# Antibody Fv designs against a DUF910 domain-containing protein from Lactobacillaceae

Target sequence: MKTLYDVQQLLKKFDIYVYVGKRLWDIEVMALELDHLHDAQVITHKEFIQAKLILNREHRVEEKNESRGSNLGKEINRN

Starting Fv, with each chain numbered sequentially: VH: EVQLQQSGPELEKPGASVKISCKASGYDFTIYLMNWVKQSNGKSLEWIGNIFPSYDFISYNQKFKGRATLTVDKSSSTAYMQLKSLTSEDSAVYYCARQQLLTGSFDYWGQGTTLTVSS VL: DIQMTQSPASLSASVGETVTITCRASKNIAEFLAWYQQKQGKSPQLLVYNANNLAEGVPSRFSGSGSGTQFSLKINSLQPEDFGSYYCQHPDSVSSTFGGGTKLEIK

Folding the sequences together gives this model.
């Protein structure tokens, strides 16, 4: 498991489709759903950790892309 | 500015119930998890549970399941924690805390609500 | 379930010293570990998220490190305002586990 697509395919196995409308928030809701699958013991701890790391990396990339898109001038916005 | 304002101190008898509020301001209440944490004797932190206002997701620490009830009022951006069947072991400071999705960190905390349960 | 073991439970140090607090997870938690500071009579405050990222407004004398099961919080050149309690945490959206805490006292 290496890409955001792979995490999406993992969630799709459980009929989970995440479309909030903003990519940053889609990634965050995917993390919420992933945590619930892990708690329900339907995915392994190894799968869970791999998927969470992918989401964390994609979240950082998307934060930078939004900052660059809005920051043609000045603004970096991160929590 | 993000703020979490909790209701004031509570004094109760064993067997009673208490409901503590946490009013949020300065952010979109519906897109963050709200957590409740117990601190006994100014030392150990115990997670009670959380609630996600946008979805009907509520999770409890098994230790508190059946006694704690988490609710929200989206129109007032207020979270509530009710604790039933109180004992002296419930005497503690209770915090609400906003949780970032994904990282899971609690980035803003309420000021705390002291609960005293005594005969 | 994941257990967090934090050490030491208490620590005495002088202003200007460097201290290290450690936290061990019972399972691989990758980078998903936070550190909190709690000053006497106050709420906890986020210091570090994702093991090594400083929260907004946290002085650079704080640093977090580690991954997997072993984590550290380092405080360089202690200041009077750094004395208090410190907690590690492994969180996700369905559970959260705190370490037992470290009380940092002035020597």
């Amino acid at each position: 498991m290496k890409t955001l697509y792979d995490v999406q395919q993992l969630l799709k196995k459980f009929d989970i489709y995440v479309y909030v409308g903003k990519r940053l928030w889609d990634i965050e809701v995917m993390a919420l759903e992933l945590d619930h699958l892990h708690d329900a013991q339907v995915i392994t701890h190894k799968e869970f950790i791999q998927a969470k790391l992918i989401l964390n990396r994609e979240h950082r990339v998307e934060e930078k892309n939004e900052s660059r898109g809005s920051n043609l001038g000045k603004e970096i916005n991160r929590n | 500015e993000v703020q979490l304002q909790q209701s004031g101190p509570e004094l109760e008898k064993p067997g009673a119930s208490v409901k503590i509020s946490c009013k949020a301001s300065g952010y979109d209440f519906t897109i963050y998890l709200m957590n409740w944490v117990k601190q006994s004797n100014g030392k150990s932190l115990e997670w009670i549970g959380n609630i996600f206002p946008s979805y009907d997701f509520i999770s409890y620490n098994q230790k508190f399941k059946g006694r704690a009830t988490l609710t929200v009022d989206k129109s007032s951006s207020t979270a509530y924690m009710q604790l039933k069947s109180l004992t002296s072991e419930d005497s503690a400071v209770y915090y609400c805390a906003r949780q970032q999705l994904l990282t899971g960190s609690f980035d803003y905390w309420g000021q705390g609500t002291t609960l005293t349960v005594s005969s | 379930d994941i257990q967090m073991t934090q050490s030491p439970a208490s620590l005495s140090a002088s202003v200007g010293e460097t201290v290290t607090i450690t936290c061990r997870a019972s399972k691989n938690i990758a980078e998903f570990l936070a550190w909190y500071q709690q000053k006497q009579g106050k709420s906890p405050q986020l210091l570090v998220y994702n093991a090594n990222n400083l929260a907004e407004g946290v002085p650079s004398r704080f640093s977090g490190s580690g991954s997997g099961t072993q984590f550290s919080l380092k405080i360089n050149s202690l200041q009077p305002e750094d004395f208090g309690s410190y907690y590690c945490q492994h969180p996700d959206s369905v559970s959260s586990t705190f370490g037992g805490g470290t009380k940092l006292e002035i020597k």

All structures here were modeled, so every effect on binding is a prediction, not a measurement.

## Trial 1

The starting design was the first template. Light S93→Y replaced a CDR-L3 serine that hydrogen-bonded to target D35 through both backbone and side chain. The result was a large predicted loss, with no reliable binding pose. A ring probably could not fit where the small hydroxyl met D35.

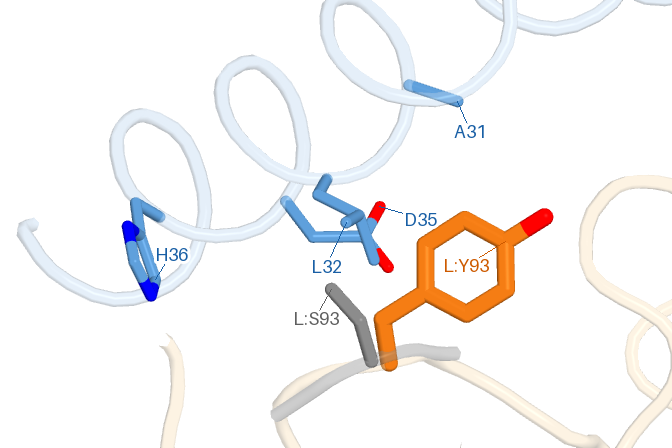
Light S93→Y near target L32, D35 and H36, with the old side chain gray, the new one orange and target residues blue. Here and below, any dashes link polar atoms that lie close in one sampled model; the discussion ignores those that don't recur across predictions.

## Trial 2

Heavy F57→V and Q100→R were combined with light F32→M and N50→P. Heavy F57 had touched target L32 and H36, while Q100 had no stable contact. Light F32 had rested on target K52, L53 and N56, and light N50 had hydrogen-bonded to that asparagine. The variant came out far behind in the prediction, and its pose was uncertain. Losing two rings and a hydrogen bond may have contributed.

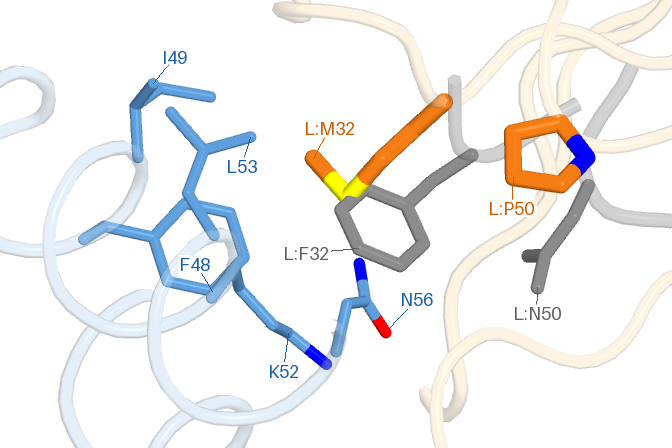
Light F32→M and N50→P near target K52, L53 and N56.

## Trial 3

Light E31→F and N50→L removed two hydrogen-bond partners of target N56. E31 had also touched target L53 and formed a salt bridge with target R60. This was a predicted loss. F31 kept only the L53 contact, L50 just grazed N56, and light F32 lost touch with N56, suggesting that this asparagine needed a polar partner.

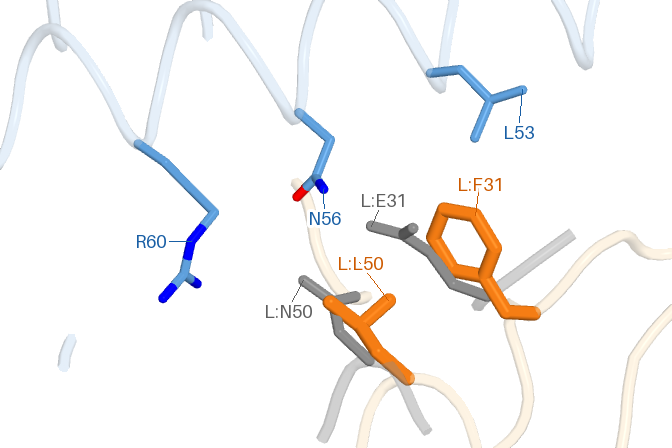
Light E31→F and N50→L beside target L53, N56 and R60.

## Trial 4

Heavy Y32→K, L33→V and L101→Y were tried with light I29→L. Heavy L101 had lain against target E28 and light I29 had brushed target I49; the other two lacked steady contacts. The design fell far behind the template in the prediction and had no dependable pose. Tyrosine may have crowded the E28 site, though no change was isolated.

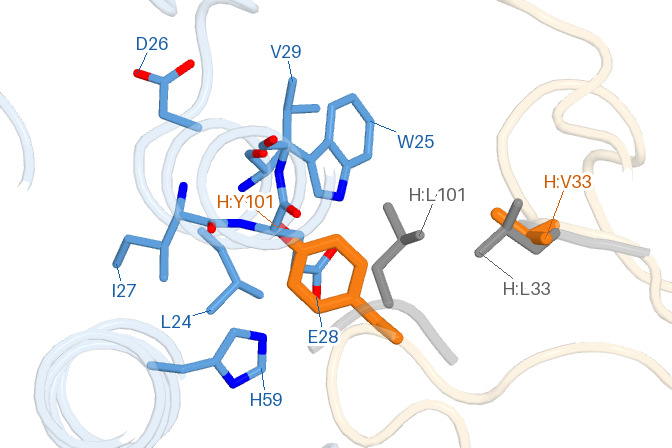
Heavy L101→Y and L33→V, overlaid on the earlier pose, near target W25, E28 and V29.

## Trial 5

Heavy L102→H and light F32→W altered two central contacts. L102, in CDR-H3, had touched target A31, L55, N56 and H59, and light F32 had covered target K52, L53 and N56. A large predicted loss followed, with no clear placement on the target. Either new ring could have been too bulky near N56.

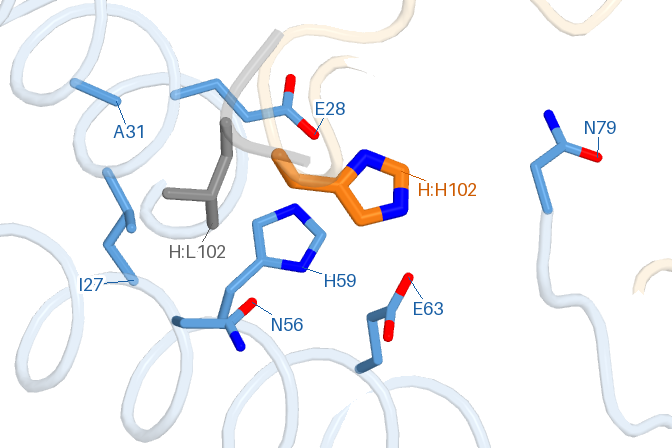
Heavy L102→H, overlaid on the earlier pose, near target A31, N56 and H59.

## Trial 6

Light S93→R put a long, positive side chain in place of the serine bonded to target D35. It came out far behind in the prediction, without a trustworthy pose. As with tyrosine, size was the likely problem, despite the complementary charge.

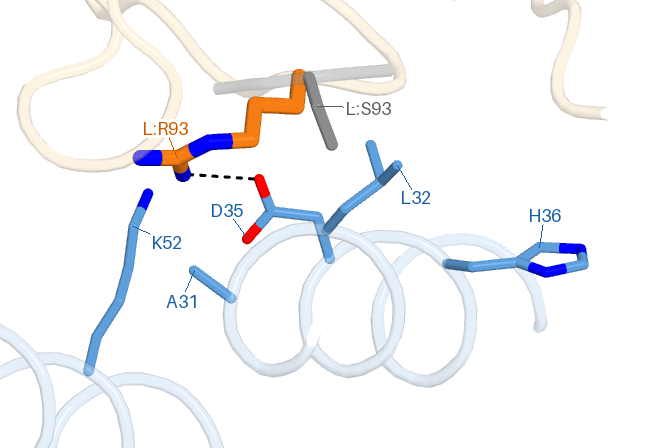
Light S93→R near target L32, D35 and K52.

## Trial 7

Heavy Y32→A and T103→D changed a tyrosine with no lasting target contact and a threonine that skimmed target N56. The predicted loss was large, and the pose was unresolved. Such sparse contacts did not explain it; these residues may have supported the loop shapes.

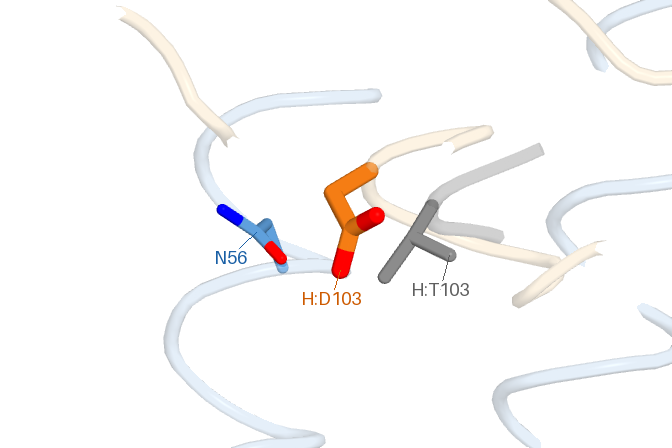
Heavy T103→D beside target N56.

## Trial 8

Heavy Y55→I, Q100→R and L102→K accompanied light A30→G. Y55 had touched target V29 and L32, L102 the patch around target L55 and H59, and A30 target I49 and L53. Q100 had no regular partner. The set landed far behind in the prediction, with no credible pose. Burying a lysine at heavy 102 was one possible cause among several.

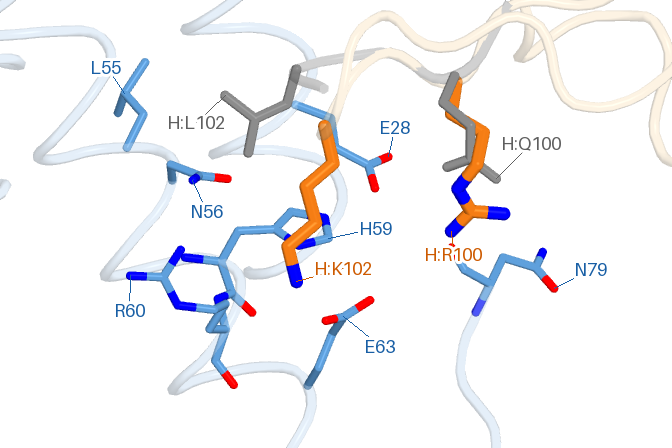
Heavy L102→K and Q100→R, overlaid on the earlier pose, near target E28, L55, N56 and H59.

## Trial 9

Heavy L102→V shortened the side chain facing target A31, L55, N56 and H59. It came out ahead in the prediction and became the template. V102 touched target E28, N56 and H59. Heavy Y32 reached target R68 and light F32 reached target I49, while light E31 lost its hydrogen bond to target N56 and heavy Y55 left target L32. A compact nonpolar residue probably let CDR-H3 seat better.

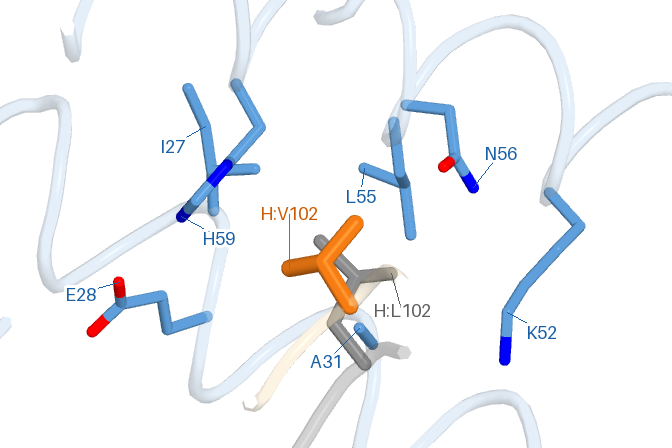
Heavy L102→V among target E28, A31, L55, N56 and H59.

## Trial 10

Light E31→I replaced the glutamate that still touched target L53 and paired with target R60. The outcome was a predicted loss. Isoleucine kept the L53 contact but could not form the salt bridge, which probably mattered in this template.

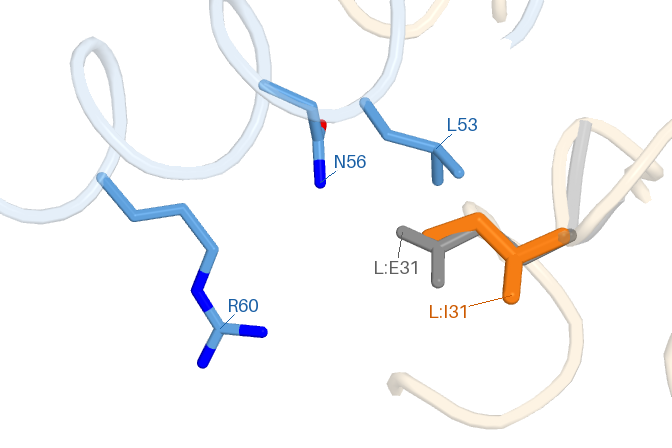
Light E31→I beside target L53, N56 and R60.

## Trial 11

Light D92→S removed an aspartate pressed against target D35, a residue of like charge. The variant came out far behind in the prediction. Serine hardly reached D35, so lost packing or altered loop shape may have outweighed any relief from repulsion.

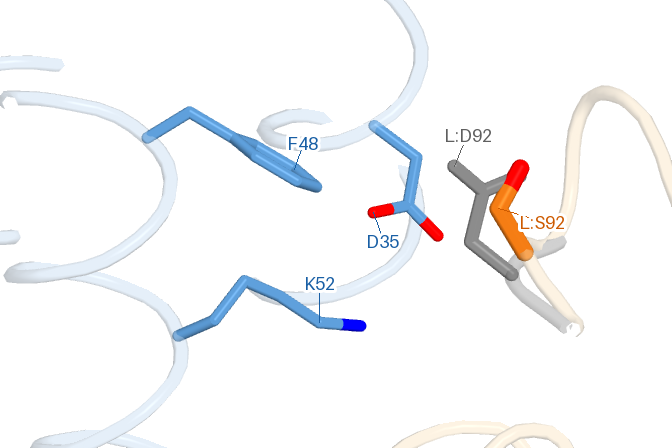
Light D92→S near target D35, F48 and K52.

## Trial 12

Heavy I31→R and F57→L were paired. In the template, I31 touched target L72, and F57 touched target L32 and H36. The pair gave a predicted gain and was carried forward. R31 lay against target W25 and formed a salt bridge with target E28. L57 kept both contacts, and heavy Y55 regained target L32. The new charge pair was a plausible reason, but neither change was tested alone.

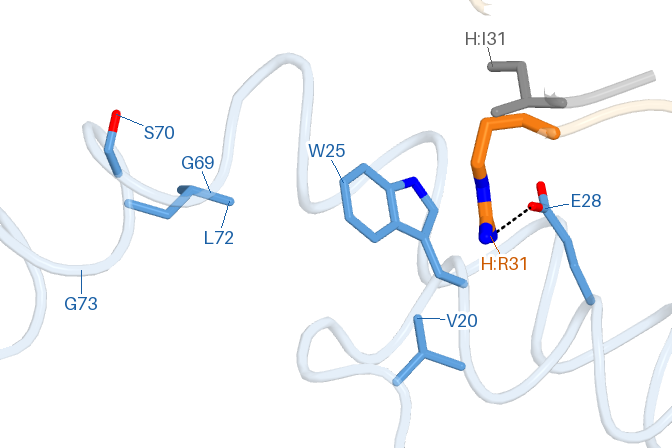
Heavy I31→R near target W25, E28 and L72.

## Trial 13

Heavy L101→I moved the branch point of a side chain resting on target E28 and L32. It came out about level in the prediction, and the template stayed. I101 kept both contacts, consistent with its similar size. Heavy Y55 and L57 lost target L32, and L57 also lost target H36, at no evident cost.

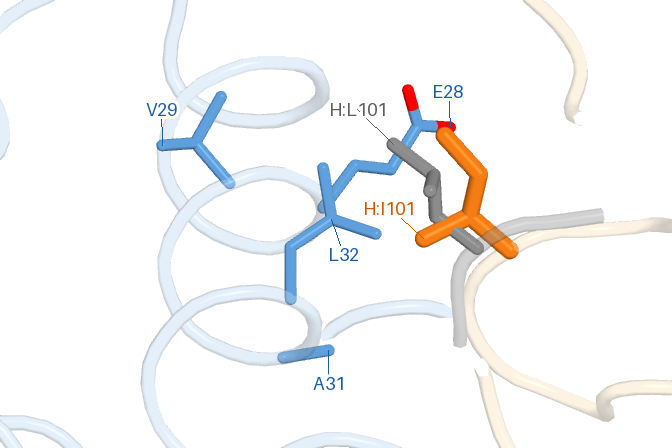
Heavy L101→I near target E28, V29 and L32.

## Trial 14

Heavy I58→T, at a position without steady target contact, joined heavy L101→I, at the site facing target E28 and L32. The prediction was essentially unchanged, so neither was kept. T58 stayed clear of the target and I101 retained both contacts. Heavy V102 gained a backbone hydrogen bond to target N56, perhaps offset by packing lost elsewhere.

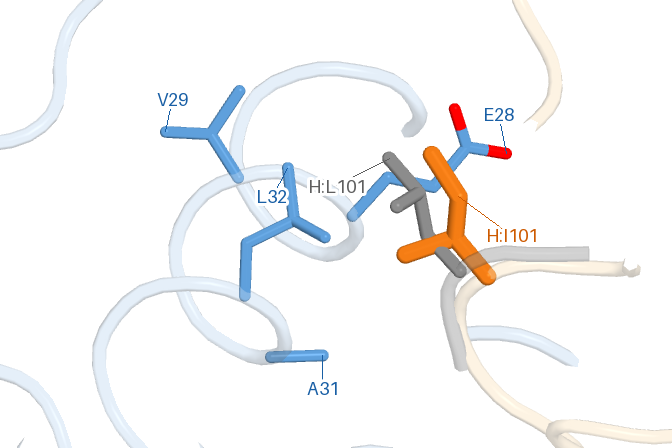
Heavy L101→I beside target E28, A31 and L32.

## Trial 15

Heavy F52→Y and Y55→N were combined with light N28→M and Y49→L. F52 had touched target L32, and Y55 target V29 and L32. N28 had made a backbone hydrogen bond to target H45, while framework Y49 had no steady contact. The prediction was roughly a tie, and the template stood. Y52 held its contact, N55 lost both, and L49 made none. M28 kept the backbone bond and added target I49, which light A30 and F32 gave up. Gains and losses may have canceled.

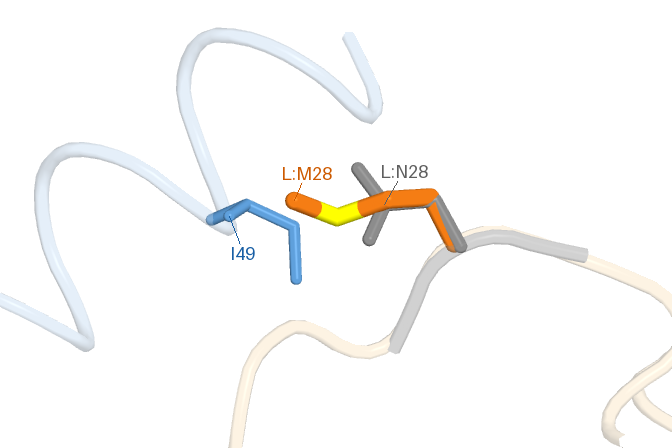
Light N28→M beside target I49.

## Trial 16

Heavy S54→Y and L101→I were tried with light E31→I and N53→I. S54 and N53 had no consistent contacts, and L101 touched target E28 and L32. Light E31 now touched only target L53, without its earlier salt bridge. The combination came out ahead in the prediction and became the template.

Both I101 and light I31 kept the old contacts, light I53 grazed target R60, and Y54 found no steady partner. Heavy Y55 and L57 lost packing as in trial 13. Unlike in trial 10, E31→I had no salt bridge to break, which may have made it tolerable. The contacts did not explain the gain.

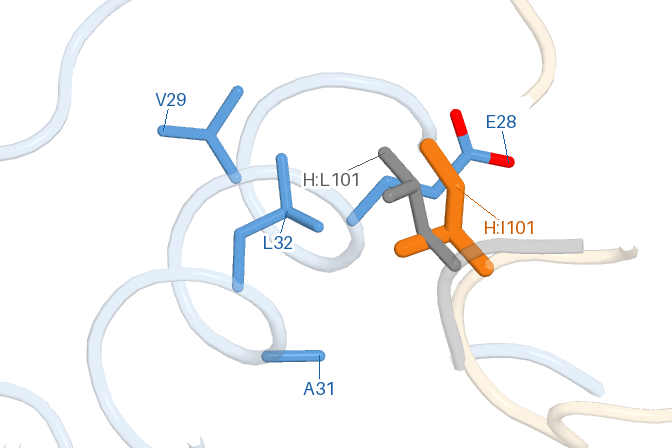
Heavy L101→I among target E28, V29, A31 and L32.

## Trial 17

Heavy Q100→V changed a CDR-H3 residue with no stable target contact. It came out behind in the prediction and was dropped. Valine made no steady contact either, and a few new contacts elsewhere did not explain the loss. Glutamine may have helped shape the loop.

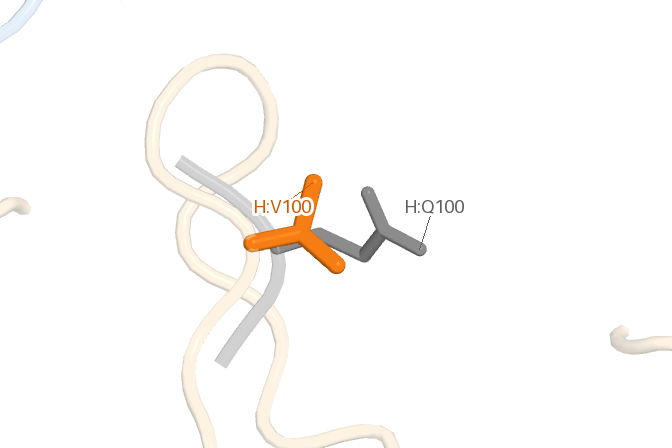
Heavy Q100→V, with no target residue near enough to draw.

## Final design

The best design came from trial 16 and was far ahead of the start in the prediction, with a confidently modeled interface. It carried heavy I31→R, S54→Y, F57→L, L101→I and L102→V, plus light E31→I and N53→I.

Final sequence: VH: EVQLQQSGPELEKPGASVKISCKASGYDFTRYLMNWVKQSNGKSLEWIGNIFPYYDLISYNQKFKGRATLTVDKSSSTAYMQLKSLTSEDSAVYYCARQQIVTGSFDYWGQGTTLTVSS VL: DIQMTQSPASLSASVGETVTITCRASKNIAIFLAWYQQKQGKSPQLLVYNANILAEGVPSRFSGSGSGTQFSLKINSLQPEDFGSYYCQHPDSVSSTFGGGTKLEIK

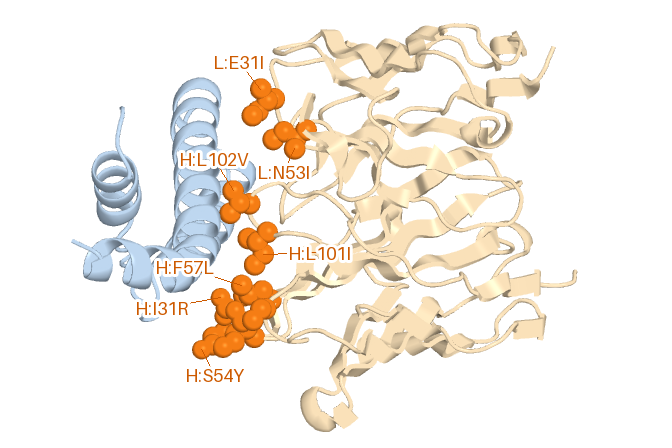
The final complex, with the target pale blue, the binder pale orange and side chains that differ from the start as orange spheres.

## What the predictions favored

On the heavy chain, the predictions favored compact valine at 102 against target E28, N56 and H59, and leucine or isoleucine at 101 against target E28 and L32. Arginine at 31 suited target W25 and E28, and an aromatic ring at 52 covered target L32.

On the light chain, they favored small, polar S93 and its neighbor D92 at target D35, with V94 packing alongside. A30, I31 and F32 covered target L53, while N50 hydrogen-bonded to target N56 and the backbone of N28 to target H45. Glutamate at 31 appeared useful while it paired with target R60.

The changes to avoid were large side chains at light 93, serine at light 92 and valine at heavy 100. Rings at heavy 101 or 102, lysine at heavy 102 and replacements of light F32 or N50 also looked risky, though they were tested only in combinations.